The binder covers a patch of a rhodanese domain-containing protein from Organic Lake phycodnavirus 2, where a helix face meets a short strand and several polar loops. It is a nanobody, numbered sequentially rather than by an antibody scheme. All structures and binding outcomes here are computed, not measured.

Target: MGNIYSSFPMIHFEDIYKENSVLINTLQEHEQGCLIHNTIPANQEIHIMNTYLKTNKKVRIIIYGKNYGDKSIIKKFNQLKKLGFSNVFIYFGGMFEWIMLQEIYGNDNFKTDGTTLDILQFK

Starting binder: QVQLVESGGGLVQPGRSLRLSCAASGYDGPIQFMAWYRQAPGKQRELVASILRFGGTDYADSVKGRFTISRDNGKNTVYLQMNSLKPEDTAVYYCNVIGPYYWGQGTQVTVSS

Co-folded model of the target and the binder:
């Protein structure tokens, strides 16, 4: 019996910007209006990742989803690894954790591109 | 609010060169993807060249070997060096960025005798 987090290369919220990374998300279409700062919107991901696949499979990628229980990030991780990306990480806390940290510590510390009126949509 | 400001367009003779610039302002941090698109009258907008934050580039077949895309990450600025220009390169050239997602207003390039 292992912790699911110990099975994946994981990133904590303080580590999101410690190294140069491509930040992608598995949020649904209606959730794309508020993303962690510098995230590629989901509808542009295929275009960008196909170019990296041809030019730099070692690019550092961070995947996040809705919250800690969001299984879509595991699916995305496996897809990218199967395509040959070698440097892929997961931020399990996701948008819910990020927004709650933003409420506690302010916009400057936990920036987003866009805003949301319904913070709990990500719980 | 992010703004994209294109410059460097104009009227030139065939065989000459132009250098387009697009400066992104109002964004805190490096931009993930920068690109030039163009649209000639009556045609669909097409990708000309793109450059990734970490160095990967892509070019339309019609411009390979003549155009070079580059970027200055410190200034969040993308450039398009256009050599050996042809009349068929005549178009409005648009700057596009992703991560964040924005489009410029466009700059006219006219290649004519």

Each candidate mutates the running best, initially the starting binder.

## Candidate 1

Problem: Is F54N expected to increase affinity?

Solution: No, a large decrease is expected. F54, in CDR2, rests against target N20, S21, V22, Y52 and V59. Asparagine gives no reliable pose, perhaps because it surrenders that packing without adequate compensation.

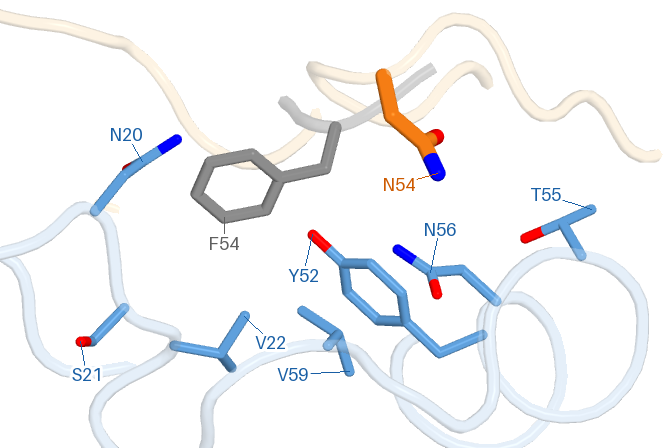
F54N near target V22, Y52 and V59, with the old side chain gray, the new one orange and target residues blue. Only one of the repeated predictions is pictured each time, with dashes for its possible hydrogen bonds; the text follows the consensus of the predictions, so the two can differ.

## Candidate 2

Problem: What is the expected effect of Y27F?

Solution: It is expected to diminish binding greatly. Y27, in CDR1, lies against target H37 and N38 and hydrogen-bonds to N38's side chain and backbone. Phenylalanine leaves the pose uncertain, suggesting that the hydroxyl matters here.

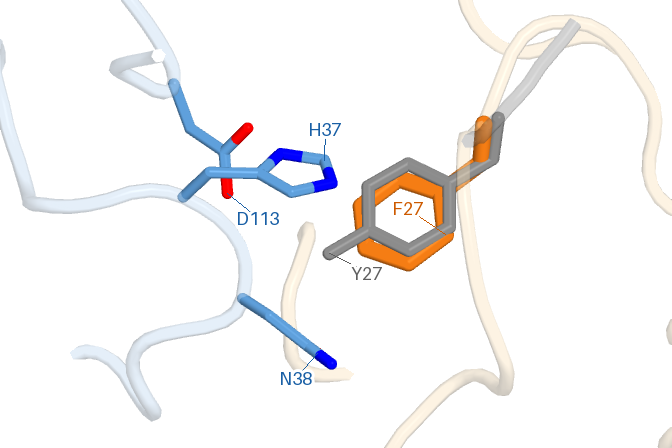
Y27F beside target H37, N38 and D113.

## Candidate 3

Problem: With L52F, would binding get stronger?

Solution: No, it is predicted to weaken sharply. CDR2's L52 sits against the target's helical T51 and Y52. No dependable pose emerges with phenylalanine, whose rigid ring may fit this spot poorly.

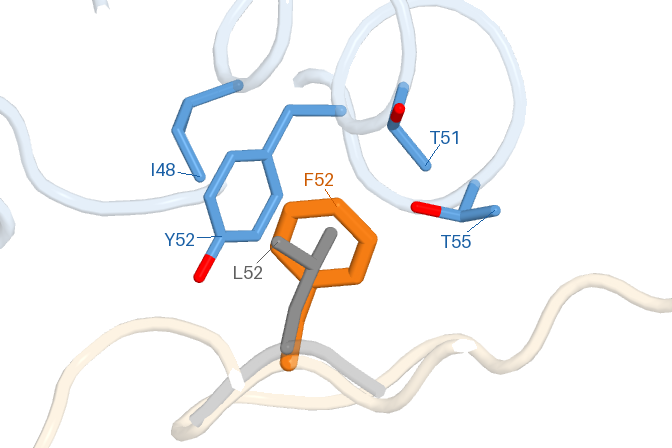
L52F beside target T51 and Y52.

## Candidate 4

Problem: How does Q32W look for binding?

Solution: Very poor; modelled binding deteriorates greatly. CDR1's Q32 touches target N38 and hydrogen-bonds to the backbones of S21 and N38. Bulky tryptophan probably cannot reproduce these bonds, and no convincing pose results.

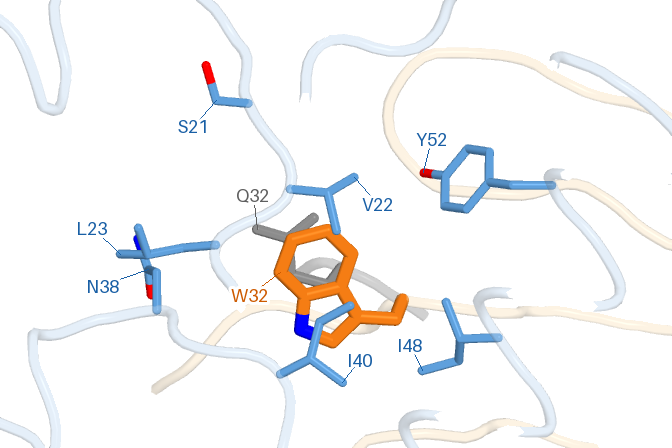
Q32W near target S21 and N38.

## Candidate 5

Problem: How does L52M fare against the running best?

Solution: It is predicted to fare worse. Methionine stays hydrophobic, yet its pose is unreliable. Leucine's compact, branched shape may be what suits target T51 and Y52.

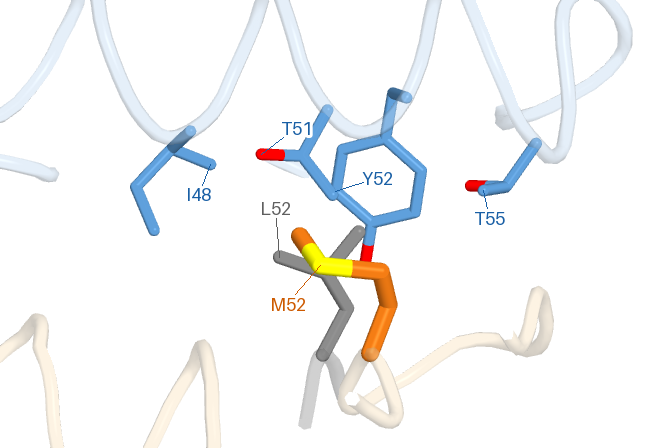
L52M beside target T51 and Y52.

## Candidate 6

Problem: Is F33V expected to increase affinity?

Solution: Yes, an increase is expected. CDR1's F33 covers target H47 and I48, whereas valine reaches only I48. Binder Y27 gains a hydrogen bond to target D113, and binder Y101 leaves target Q44. These contacts do not clearly explain the gain. F33V joins the running best.

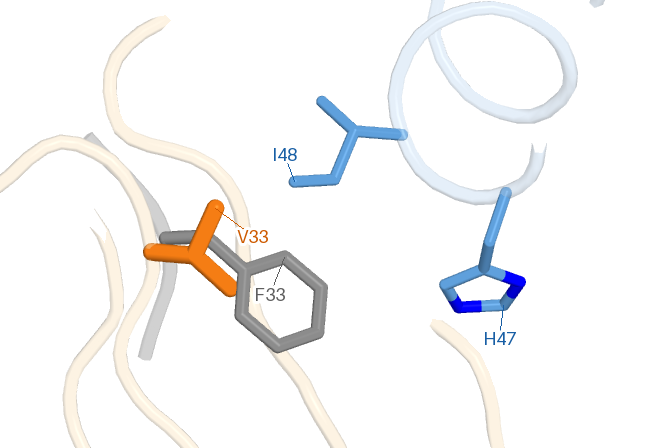
F33V beside target H47 and I48.

## Candidate 7

Problem: What is the expected effect of Q32K?

Solution: It is expected to diminish binding severely. Q32 now also bonds to target N38's side chain and touches I40. Lysine, which yields no trustworthy pose, can donate hydrogen bonds but cannot accept them, and its charge may be unwelcome.

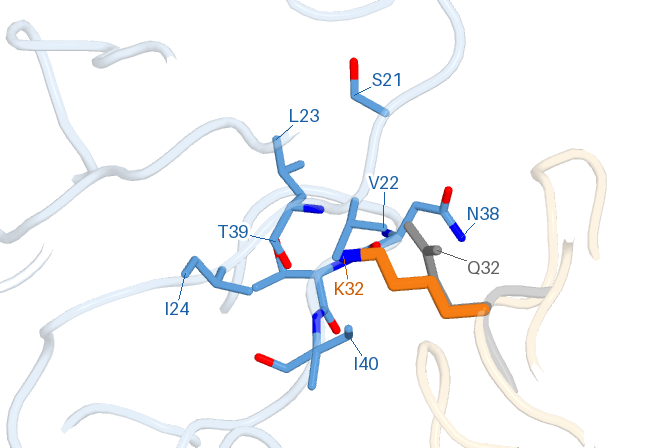
Q32K, laid onto the earlier design's pose, near target S21, N38 and I40.

## Candidate 8

Problem: With Q32L, would binding get stronger?

Solution: No, it is predicted to weaken greatly, without a settled pose. Leucine is close to glutamine in size but lacks its amide, which points to the bonds with target S21 and N38 as important.

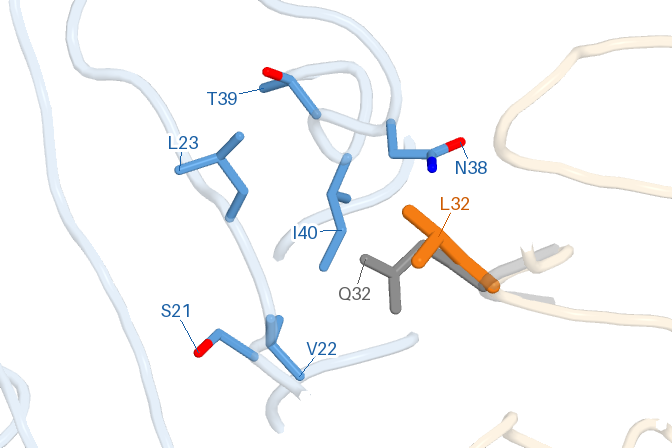
Q32L near target S21, N38 and I40.

## Candidate 9

Problem: How does I98Y look for binding?

Solution: Poor; predicted binding deteriorates. CDR3's I98 contacts target Q44 and I48. Tyrosine keeps Q44 and adds a hydrogen bond to it but loses I48, whose hydrophobic contact seems the more valuable.

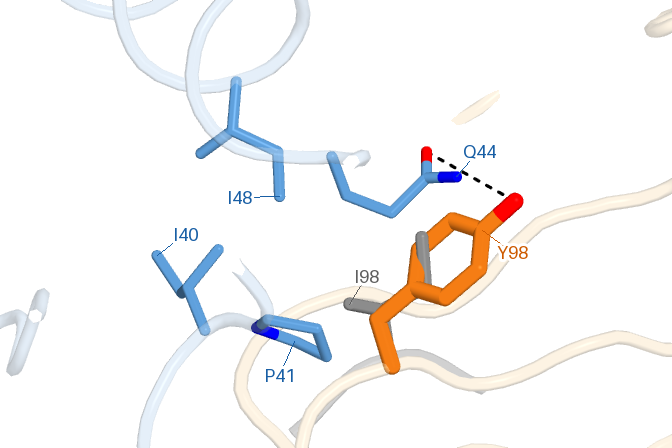
I98Y beside target Q44 and I48.

## Candidate 10

Problem: How does F54D fare against the running best?

Solution: It is predicted to fare better. Aspartate trades the ring's broad packing and the backbone bonds to target Y52 and N56 for a hydrogen bond to N56. The pose shifts: binder D28 settles against target H37, L47 meets H47, and Q32 bonds to N20. Binder Y27 and Q32 lose their bonds to target N38's backbone, and Y27 also releases D113.

The ring is therefore dispensable. Asparagine's different outcome may reflect its lack of charge or the earlier background, which carried F33. F54D is kept.

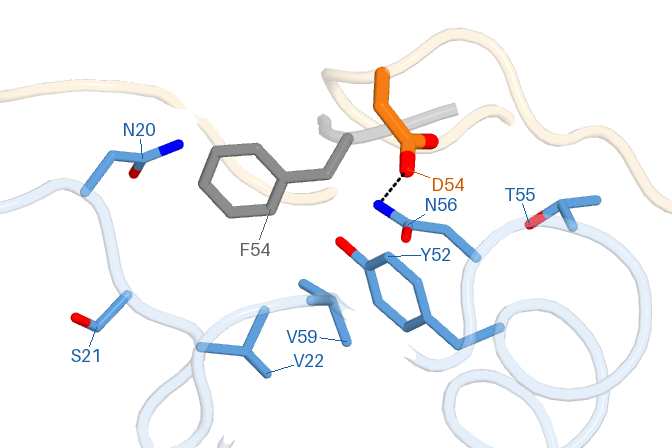
F54D near target V22, Y52 and N56.

## Candidate 11

Problem: Is R53Y expected to increase affinity?

Solution: Yes, an increase is expected. Arginine and tyrosine alike only graze target N20 from CDR2, although binder P30 now rests against N20. The benefit may be indirect, through loop positioning or removal of a positive charge. R53Y is carried forward.

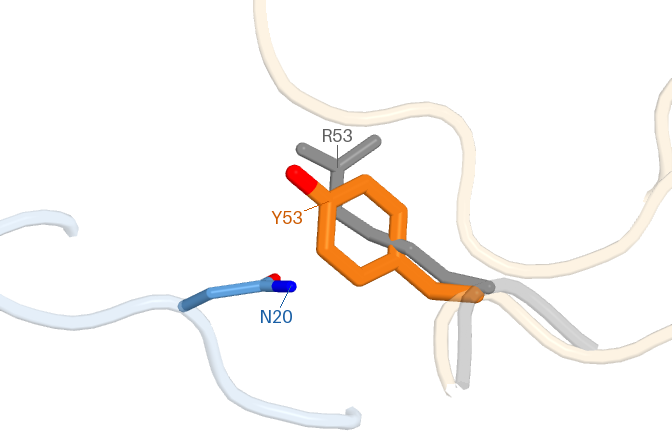
R53Y near target N20.

## Candidate 12

Problem: What is the expected effect of D28N/L52Q/G99D?

Solution: It is expected to diminish binding greatly. The binder adopts a different pose. Position 28, in CDR1, loses target H37 and its salt bridge to K111, while position 52 leaves T51 and Y52. In CDR3, D99 touches and hydrogen-bonds to target Y52 and N56, where glycine had no stable contact. Losing two anchors plausibly outweighs this, but no single mutation can be blamed.

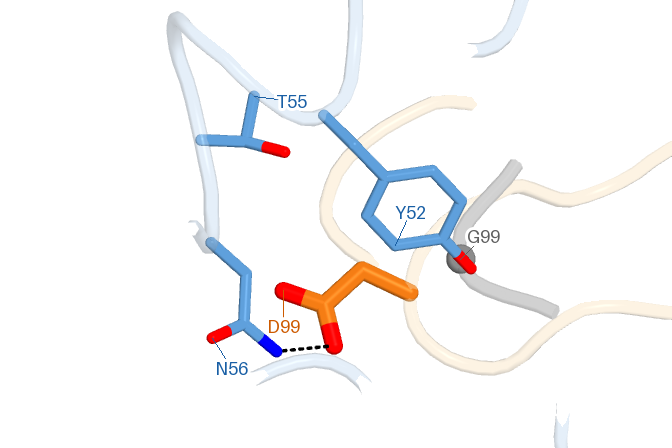
G99D near target Y52 and N56, with the old binder laid onto the new pose.

## Candidate 13

Problem: With D28G, would binding get stronger?

Solution: No, it is predicted to weaken. Glycine retains the backbone bond to target H37 but loses the packing there and the salt bridge to K111. Binder D58 also loses its salt bridge to target K54. New contacts from binder Y27 to target H37 and K111, and from Y101 to D113, apparently cannot replace the charge pairs.

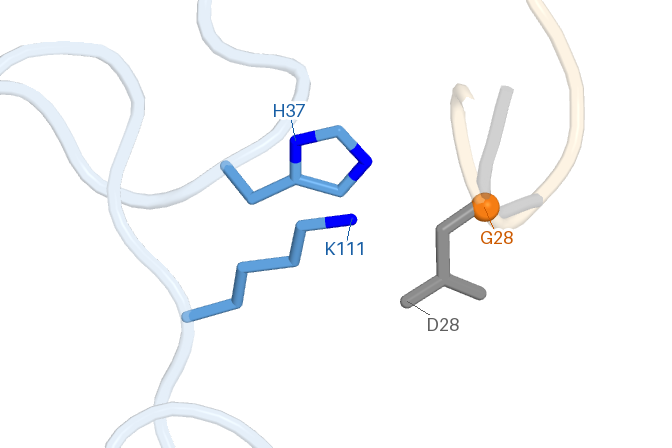
D28G beside target H37 and K111.

## Candidate 14

Problem: How does Q32Y look for binding?

Solution: Very poor; computed binding falls steeply. Q32 at this stage bonds to target N20 and the S21 backbone. Tyrosine gives no credible pose, probably because a hydroxyl on a large ring cannot mimic the amide's geometry.

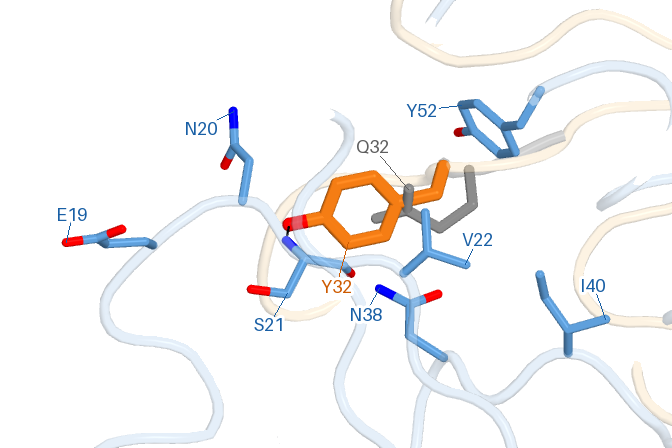
Q32Y near target N20 and S21.

## Candidate 15

Problem: How does Y53L/G99P/Y101R fare against the running best?

Solution: It is predicted to fare better. L53 rests on target N20, which tyrosine only brushed. P99 lies against target N38, T39 and I40, where glycine had no lasting contact, and may also stiffen CDR3. Position 101, in the same loop, swaps packing on target P41 for a hydrogen bond to Q44. Binder Q32 regains contact with target N38 but loses its bond to N20, which binder P30 also leaves. All three mutations are kept, and their contributions cannot be separated.

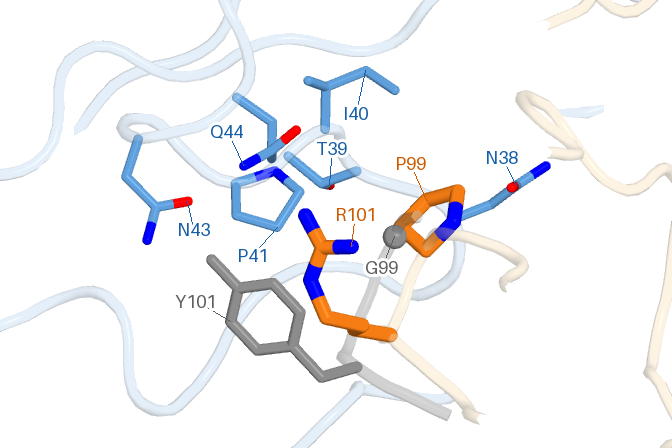
G99P and Y101R near target N38, T39, I40, P41 and Q44.

## Candidate 16

Problem: Is V33F expected to increase affinity?

Solution: Yes, an increase is expected. The restored ring covers target H47 as well as I48, and binder S50 gains a hydrogen bond to H47. Binder P30 meets target N38, and Q32 trades packing on N38 and I40 for a bond to N38, while Y27 loses its own. Since the opposite mutation helped earlier, the preferred size here seems to depend on the surrounding interface. V33F is kept.

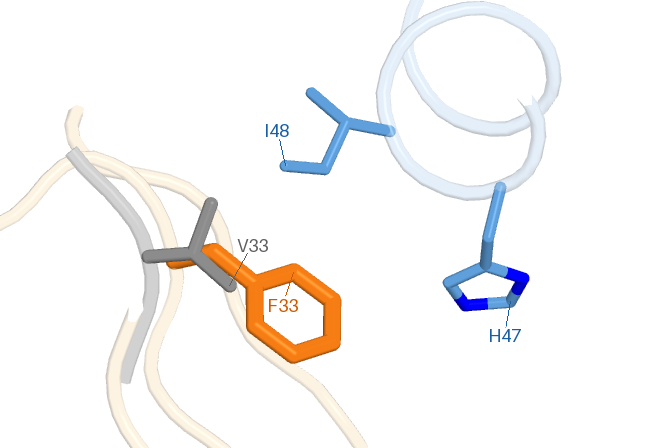
V33F beside target H47 and I48.

## Candidate 17

Problem: What is the expected effect of F33I?

Solution: It is expected to diminish binding. Like valine, isoleucine touches target I48 but misses H47. Binder Y27 and Q32 recover their previous contacts, but P30 leaves target N38 and I98 leaves I48. In this background, the ring's wider reach appears preferable.

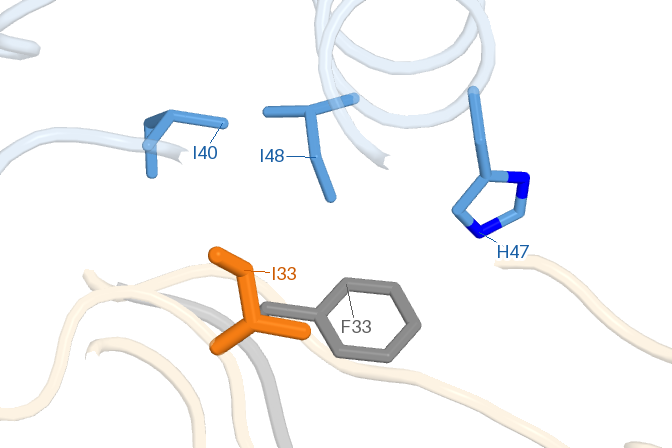
F33I near target H47 and I48.

## What this target wants

The best design overall is candidate 16, which carries R53L/F54D/G99P/Y101R relative to the start. It is predicted to bind far better, with a confidently modelled interface.

Final binder: QVQLVESGGGLVQPGRSLRLSCAASGYDGPIQFMAWYRQAPGKQRELVASILLDGGTDYADSVKGRFTISRDNGKNTVYLQMNSLKPEDTAVYYCNVIPPRYWGQGTQVTVSS

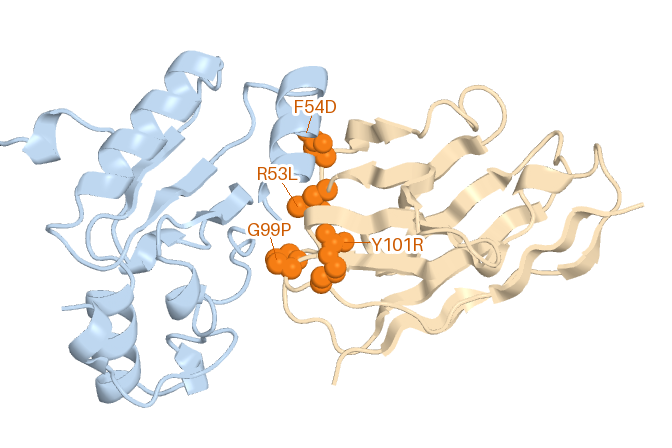
The final complex, with the target pale blue, the binder pale orange and side chains that differ from the start as orange spheres.

The predictions favor hydrophobic cover on the target's helix face: binder L52 on T51 and Y52, I98 on Q44 and I48, and F33 on H47 and I48. Phenylalanine is preferred at 33 in the final setting, although valine was earlier.

Around that patch, they favor well-placed polar groups. Binder Q32 supplies an amide for target S21 and N38, and D54 bonds to target N56. Binder D28 and D58 pair with target K111 and K54, though D58 is never varied. Binder L53, P99 and R101 add contacts with target N20, the N38–I40 loop and Q44, but are supported only as a set.

The predictions disfavor bulky, positively charged or purely hydrophobic replacements for binder Q32, phenylalanine or methionine at 52, tyrosine at 98, and loss of the acid at 28. Removing Y27's hydroxyl and placing asparagine at 54 are also disfavored, though both are tested only in the starting design.